Engineer: The target is a DUF1844 domain-containing protein from a Desulfobacteraceae bacterium.

Target sequence: MKKDTDGRENGAAKETARPPLPEVNFSSFIFSLSSTALFHLGEIADPQTGEKKQDLPLAKHSIDTLGMLREKTKGNLSREEEKFLESILTELRLRYVKLTK

Starting minibinder: SPSPSIVDRMISFFKKLLKVLKKENPDGDPFEKLDEVMQAIQSNPELMEIFLAILSGESIEDAKEKLLKLEENNPEYAEPLRAILEVLTQ

Predicted structure:
Amino acid sequence: MKKDTDGRENGAAKETARPPLPEVNFSSFIFSLSSTALFHLGEIADPQTGEKKQDLPLAKHSIDTLGMLREKTKGNLSREEEKFLESILTELRLRYVKLTK
Amino acid sequence: SPSPSIVDRMISFFKKLLKVLKKENPDGDPFEKLDEVMQAIQSNPELMEIFLAILSGESIEDAKEKLLKLEENNPEYAEPLRAILEVLTQ
């Protein structure tokens, strides 16, 4: 039984009635993981109350996932993709270290 | 002089977005509303592309124009698009 993901578009929003799936591209995936990490680092707080959703173990998990993706994709990214991932990963790691020391 | 990093721009955007969302829904949890906006960005490829251009420091005016056109064609994203547009107007 061969099939399954055969490239048929099931994301045509007007036809399927379910929310469209994200475009499959590397930068969108990296953005999703980096946003998750950033919120769990607690750098973004409620501007009126000061409350934040800090969860450093979850932030580290997202950052480590980005690191694994960099290793698994080494040599296979466009120049723009590589620069985007490297910039994000470097910055998030620095912020994580500052919060844990 | 160094320009803001992509992460710096993400932080600035999310802080402004939380302010907009809290002001528009003072009794609600602005992080819950922000999650809805984030889901919209991740679920619409054109919106993601516009957003990445904003994070890369490209023209804010071009981004606003594209967002307005996207809103016309995608009414299910009207609420998150309006919030993003409000951030860009500040």

All structures and changes in binding discussed here are predictions, not measurements.

Suppose someone puts F14A and M48F into the binder. Would that be an upgrade?

Analyst: No, a large predicted downgrade. Binder F14 lies against target F31, S35, F39 and I44, and binder M48 against target S28 and F31. The variant has no reliable bound structure, so its contacts are unknown. Losing a ring at 14 or crowding one in at 48 could be responsible. The starting sequence remains the working design.

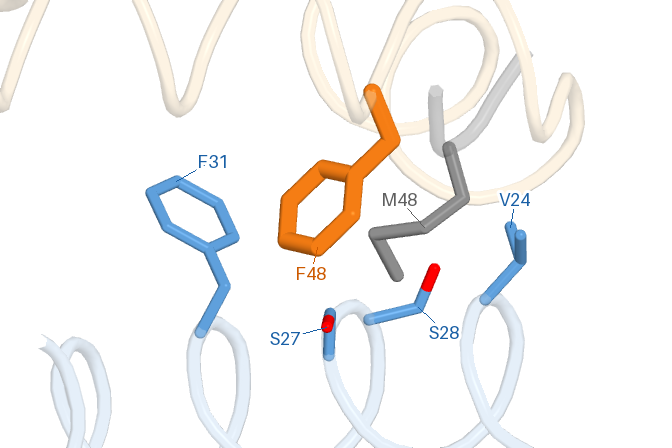
Binder M48F beside target V24, S27, S28 and F31, with the old side chain gray, the new one orange and target residues blue. Dashes in these pictures mark polar contacts in a single prediction; some don't hold up in repeat predictions, and the text doesn't count them.

Engineer: Is M38W likely to be harmful to binding?

Analyst: Yes, it is predicted to hurt, so M38 stays. Both side chains reach from the binder's second helix to target F31, and the variant adds a hydrogen bond from binder Q42 to target S32. The contacts don't explain the loss, though tryptophan may be too bulky here.

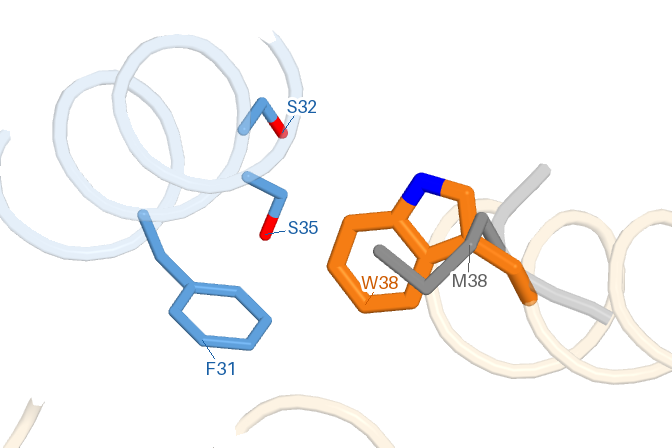
Binder M38W with target F31, S32 and S35.

Engineer: Is V7L with P45N something I'd regret ordering?

Analyst: No, predicted binding improves, and this becomes the working design. In the first helix, L7 keeps valine's contacts with target L38, E91 and R95 and also reaches I88 and L92. In the third helix, N45 rests against target E23 as proline does, but adds hydrogen bonds to that residue's backbone and to target N25. Either mutation could supply the gain.

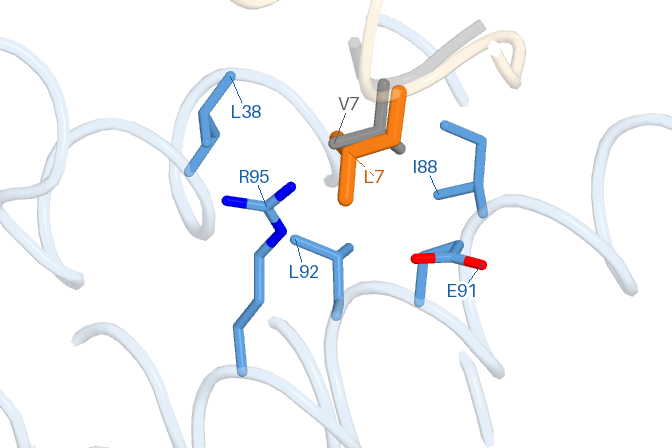
Binder V7L among target L38, I88, E91, L92 and R95.

Engineer: What is the expected binding outcome of F14A with N45M?

Analyst: Probably greatly diminished binding, so neither is kept. Alanine removes the ring that meets target F31, S35, L38, F39 and I44, while methionine removes the polar amide near target E23 and N25. The binder cannot be placed with confidence. That happens in both variants containing F14A, which casts suspicion on it without isolating it.

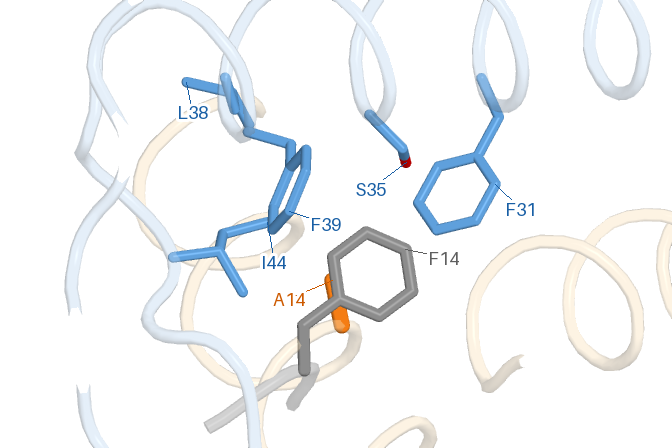
Binder F14A with target F31, S35, L38, F39 and I44.

Engineer: Would N45L be a step backward for this binder?

Analyst: Yes, modelled binding worsens, and N45 stays. Leucine touches target N25 but gives up the hydrogen bonds to it and to the target's E23 backbone. Since this is the only mutation, it suggests that this target loop prefers a polar partner to a greasy one.

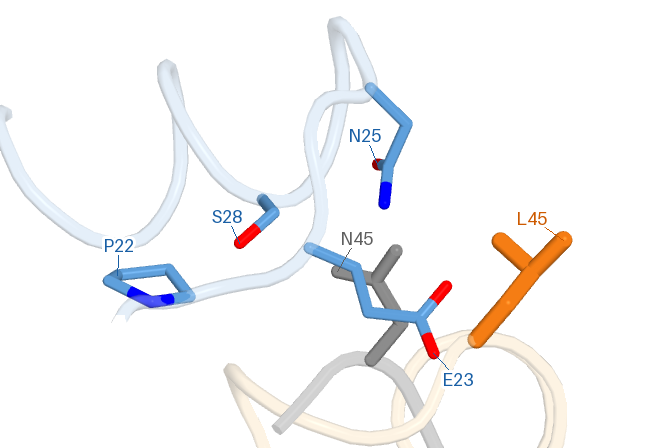
Binder N45L near target P22, E23, N25 and S28.

Engineer: Is S5E with L18K likely to make the binder stickier toward the target?

Analyst: No, it is predicted to be far less sticky, and both are dropped. Binder position 5, in a loop, only grazes target E91 either way. L18, in the first helix, rests on target P47, whereas lysine finds no lasting partner. Nearby packing shifts too, with binder F14 losing target L38 and F39. The visible disruption is mostly around position 18, but an added negative charge near target E91 could also contribute.

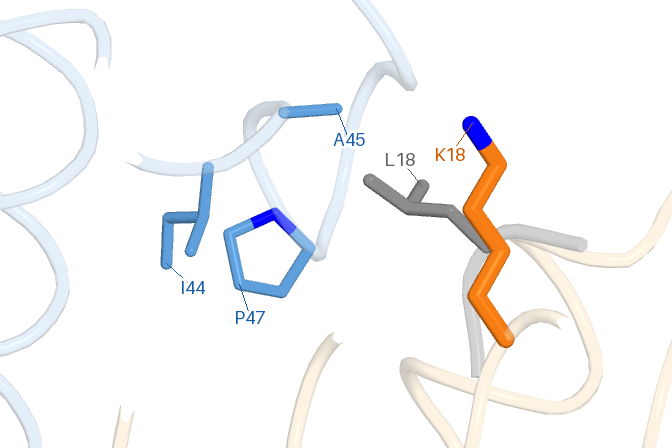
Binder L18K beside target I44, A45 and P47.

Engineer: Suppose the binder's own F31 changes, as F31Y. Is that an upgrade?

Analyst: No, more of a wash in the predictions, so phenylalanine stays. This second-helix residue trades target F39, D46 and K53 for G50. Elsewhere, binder I41 gains target F31 and binder L18 loses target P47, among other shifts that may cancel out.

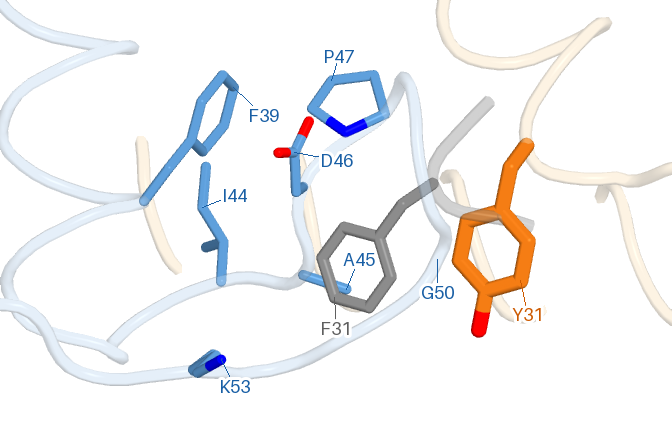
Binder F31Y with target F39, D46, P47, G50 and K53.

Engineer: Is L34F with S43G likely to harm binding?

Analyst: No, the pair is predicted to help, and both second-helix mutations join the working design. L34 contacts target F39, while the new ring settles against target P47. S43 only brushes target P22, whereas G43 makes a main-chain hydrogen bond with the backbone of target E23. Glycine's flexibility may let the chains approach, though its share of the gain is unknown.

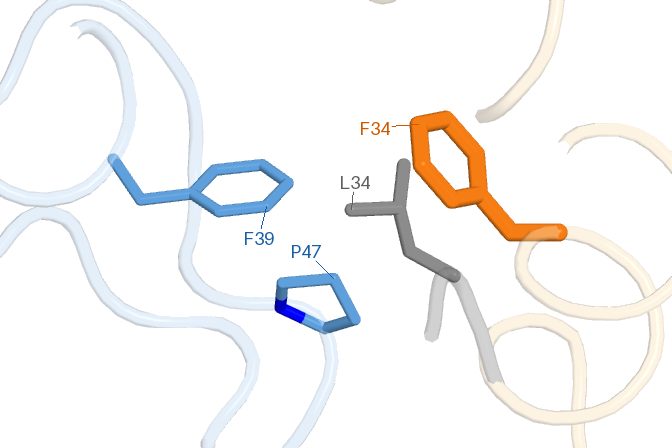
Binder L34F beside target F39 and P47.

Engineer: Would I regret ordering G43P?

Analyst: Probably; computed binding gets much worse, so G43 stays. The backbone hydrogen bond to target E23 disappears, and proline makes no consistent contact in its place. Proline has no amide hydrogen and restricts the backbone's shape, either of which could prevent that pairing.

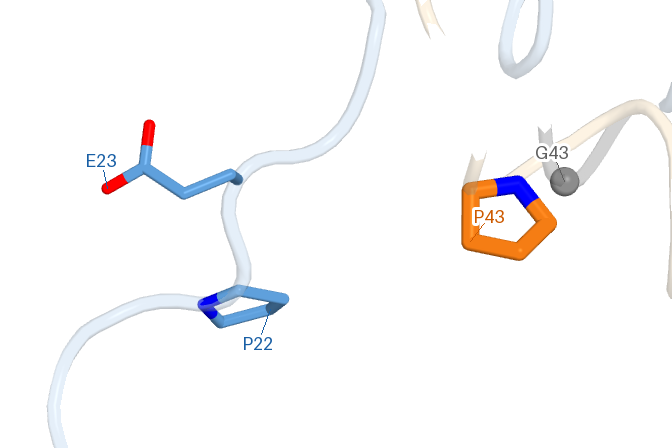
Binder G43P next to target P22 and E23.

Engineer: What outcome is expected from I11F with F31W?

Analyst: Probably much weaker binding, and neither carries forward. In the working design, I11 on the first helix meets target L38 and E43, and binder F31 meets target P47 and G50. The variant yields no dependable bound structure. Both mutations add bulk, so crowding is plausible, but the blame can't be divided.

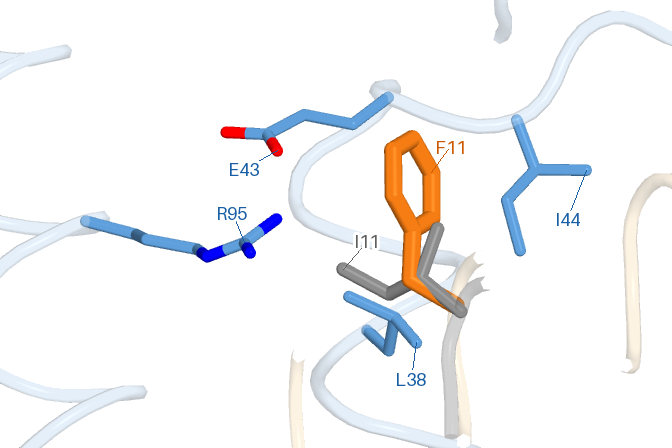
Binder I11F with target L38, E43, I44 and R95.

Engineer: Would L18Q be a step backward?

Analyst: No, a predicted step forward, and Q18 enters the working design. Leucine now makes only glancing contact with target A45, while glutamine hydrogen bonds to its backbone. A neutral amide seems to suit this loop's main chain. Polarity alone may not suffice, since lysine finds no partner here in the earlier variant.

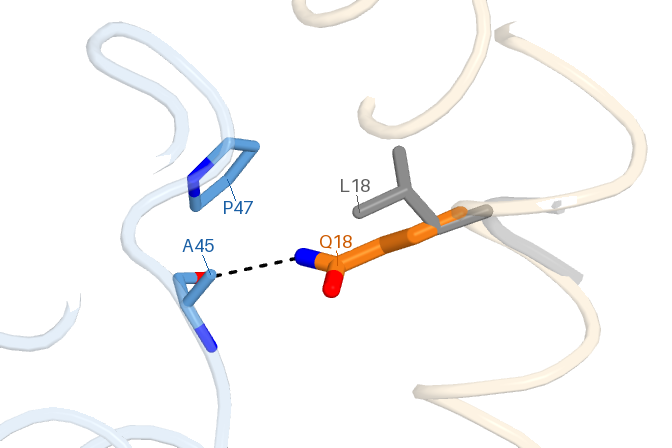
Binder L18Q near target A45 and P47.

Engineer: Are D8E, F14L and P30H together likely to make the binder stickier?

Analyst: Yes, stickier by prediction, so all three carry forward. In the first helix, D8 forms a salt bridge with target R95, whereas E8 sits near the like-charged target E91. L14 keeps target I44 but loses the ring's contacts with target F31, S35 and L38. Position 30 has no stable target contact before or after. Binder Q42 does gain packing against target S32, but the contacts don't readily explain the improvement, and no single mutation can be credited.

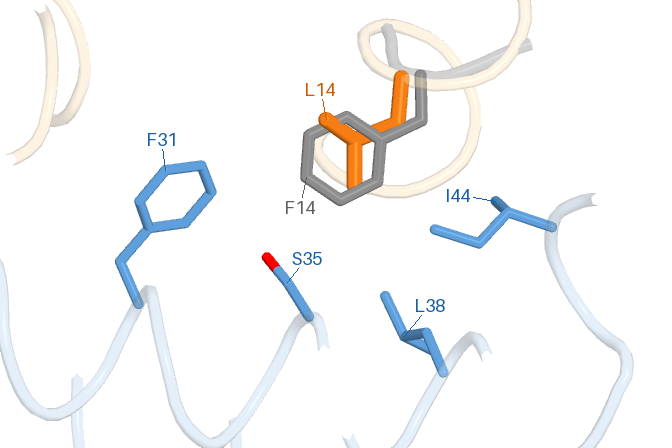
Binder F14L with target F31, S35, L38 and I44.

Engineer: Suppose someone swaps in N44Y. Would that be an upgrade?

Analyst: No, computed binding is about level, and N44 stays. From the loop between the binder's second and third helices, either side chain just skims target E23. The larger ring apparently finds little to hold.

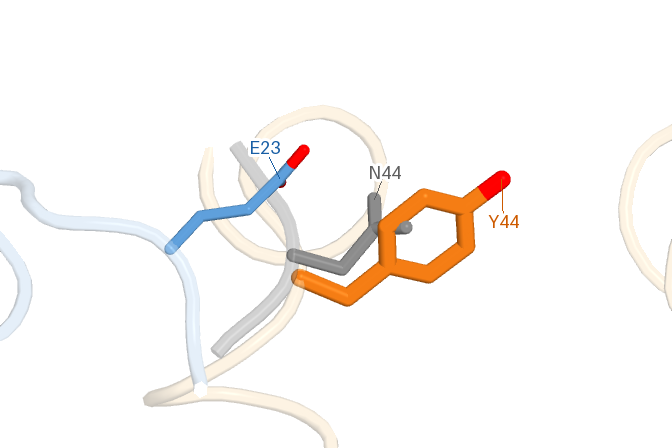
Binder N44Y beside target E23.

Engineer: Is M48R likely to be harmful?

Analyst: Yes, it is predicted to be very harmful, so M48 stays. Methionine reaches from the third helix to target S27, S28 and F31. Arginine turns instead to target N25 and forms a salt bridge with target E23, while binder M10 loses target F84. The new charge pair apparently cannot make up for the lost packing.

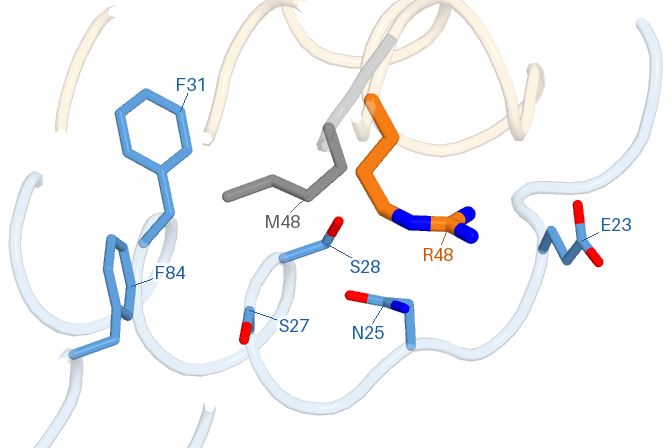
Binder M48R among target E23, N25, S27, S28 and F31.

Engineer: Is K15E something I'd regret ordering?

Analyst: Not really; predicted binding is essentially unchanged, and the working design keeps K15. That first-helix lysine sits near target K52, another positive charge. Glutamate makes a salt bridge there and touches target I44. This looks favorable, but water competes for surface charges, which may be why no benefit appears.

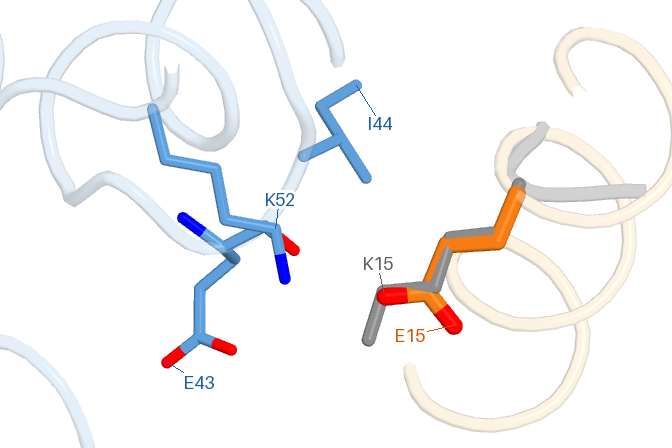
Binder K15E with target E43, I44 and K52.

Engineer: What is the expected binding outcome of M48Q?

Analyst: Probably sharply diminished binding, so it is set aside. Glutamine keeps methionine's contact with target S28 but loses S27 and F31, and new hydrogen bonds elsewhere don't rescue it. The side chains are similar in size, which suggests that methionine's nonpolar character matters beside the target's ring.

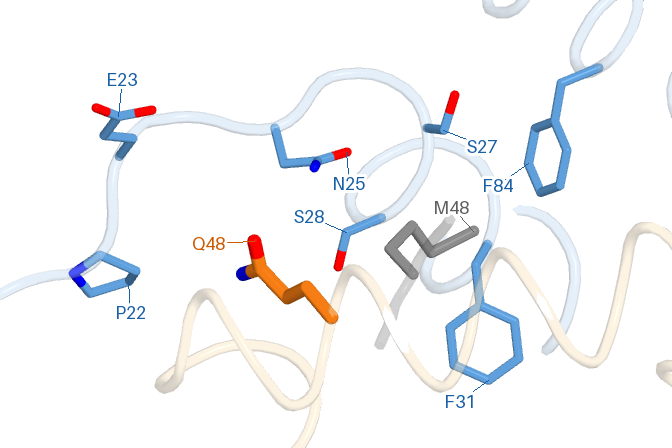
Binder M48Q near target E23, N25, S27, S28 and F31.

Engineer: Would H30K set the binder back?

Analyst: No, the prediction is more like standing still, and H30 stays. Neither side chain at this second-helix position holds a contact with the target, which probably explains the indifference.

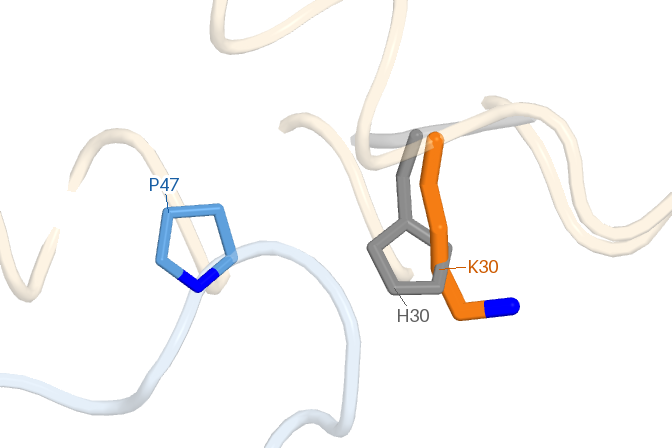
Binder H30K with target P47.

Engineer: Is I6V with F51W likely to make it stickier?

Analyst: No, it is expected to be less sticky, and neither is kept. I6, in the first helix, meets target F84, S87 and I88, and the shorter valine loses S87. In the third helix, either ring at 51 lies against target F31. Reduced reach at 6, extra bulk at 51 or both may be the cause.

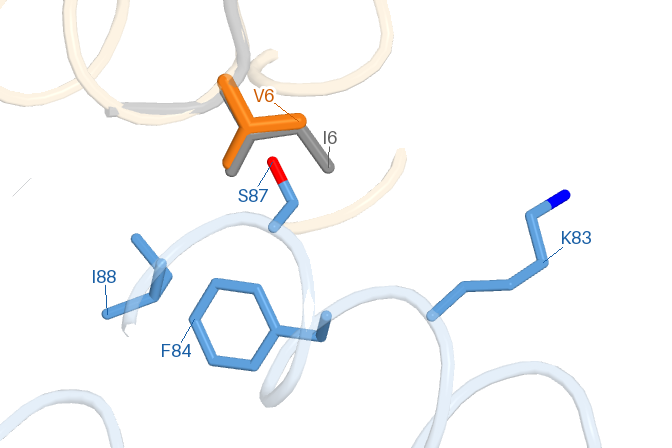
Binder I6V beside target K83, F84, S87 and I88.

Engineer: Suppose someone swaps in L14V. Would that be an upgrade?

Analyst: No, a predicted downgrade, so L14 stays. Both residues touch target I44, but packing shifts elsewhere: binder M10, F34 and I41 lose target F84, F39 and F31, respectively. Valine is shorter and less favorable in a helix, so it may alter how the binder sits.

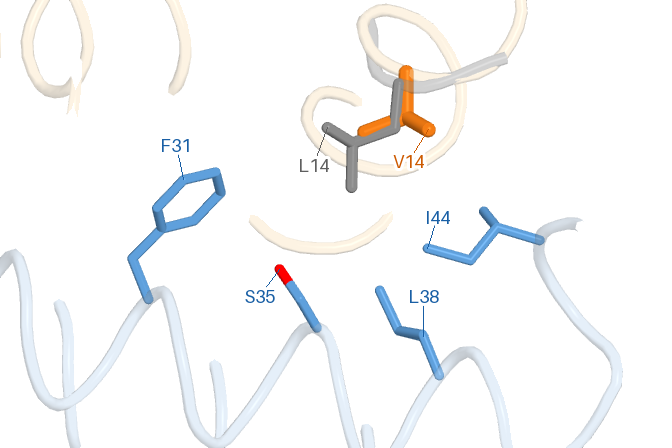
Binder L14V with target F31, S35, L38 and I44.

Engineer: Which design comes out best overall?

Analyst: The one carrying V7L, D8E, F14L, L18Q, P30H, L34F, S43G and P45N. It is predicted to bind far better than the start, with a confidently modelled interface.

Final sequence: SPSPSILERMISFLKKLQKVLKKENPDGDHFEKFDEVMQAIQGNNELMEIFLAILSGESIEDAKEKLLKLEENNPEYAEPLRAILEVLTQ

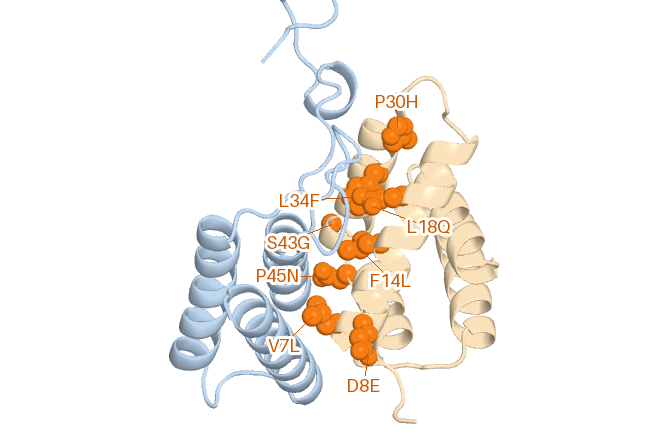
The whole final complex, with the target pale blue, the binder pale orange and side chains that differ from the start as orange spheres.

Engineer: What does this target want from a binder?

Analyst: The predictions favor a nonpolar center with hydrogen bonds at its edges. Binder M10, M38, I41, M48 and F51 gather around target F31, with the strongest evidence for methionine at 48. Binder I6, L7, M10, I11 and L52 cover the patch formed by target L38, F84, I88 and L92, and binder F34 ends up against target F39 and P47. Position 14 seems to need a sizeable hydrophobic residue, though not necessarily a ring.

Along the target's loops, the predictions favor glutamine at 18 for the backbone of target A45, glycine at 43 for the backbone of target E23, and asparagine at 45 for target E23 and N25.

They argue against arginine or glutamine at 48, proline at 43, leucine at 45, valine at 14 and tryptophan at 38. Alanine at 14 is suspect, though it appears only alongside other mutations. The swaps H30K, F31Y and N44Y change little. New salt bridges bring no predicted gain at 15 or 48, so nonpolar packing should not be traded away to make one.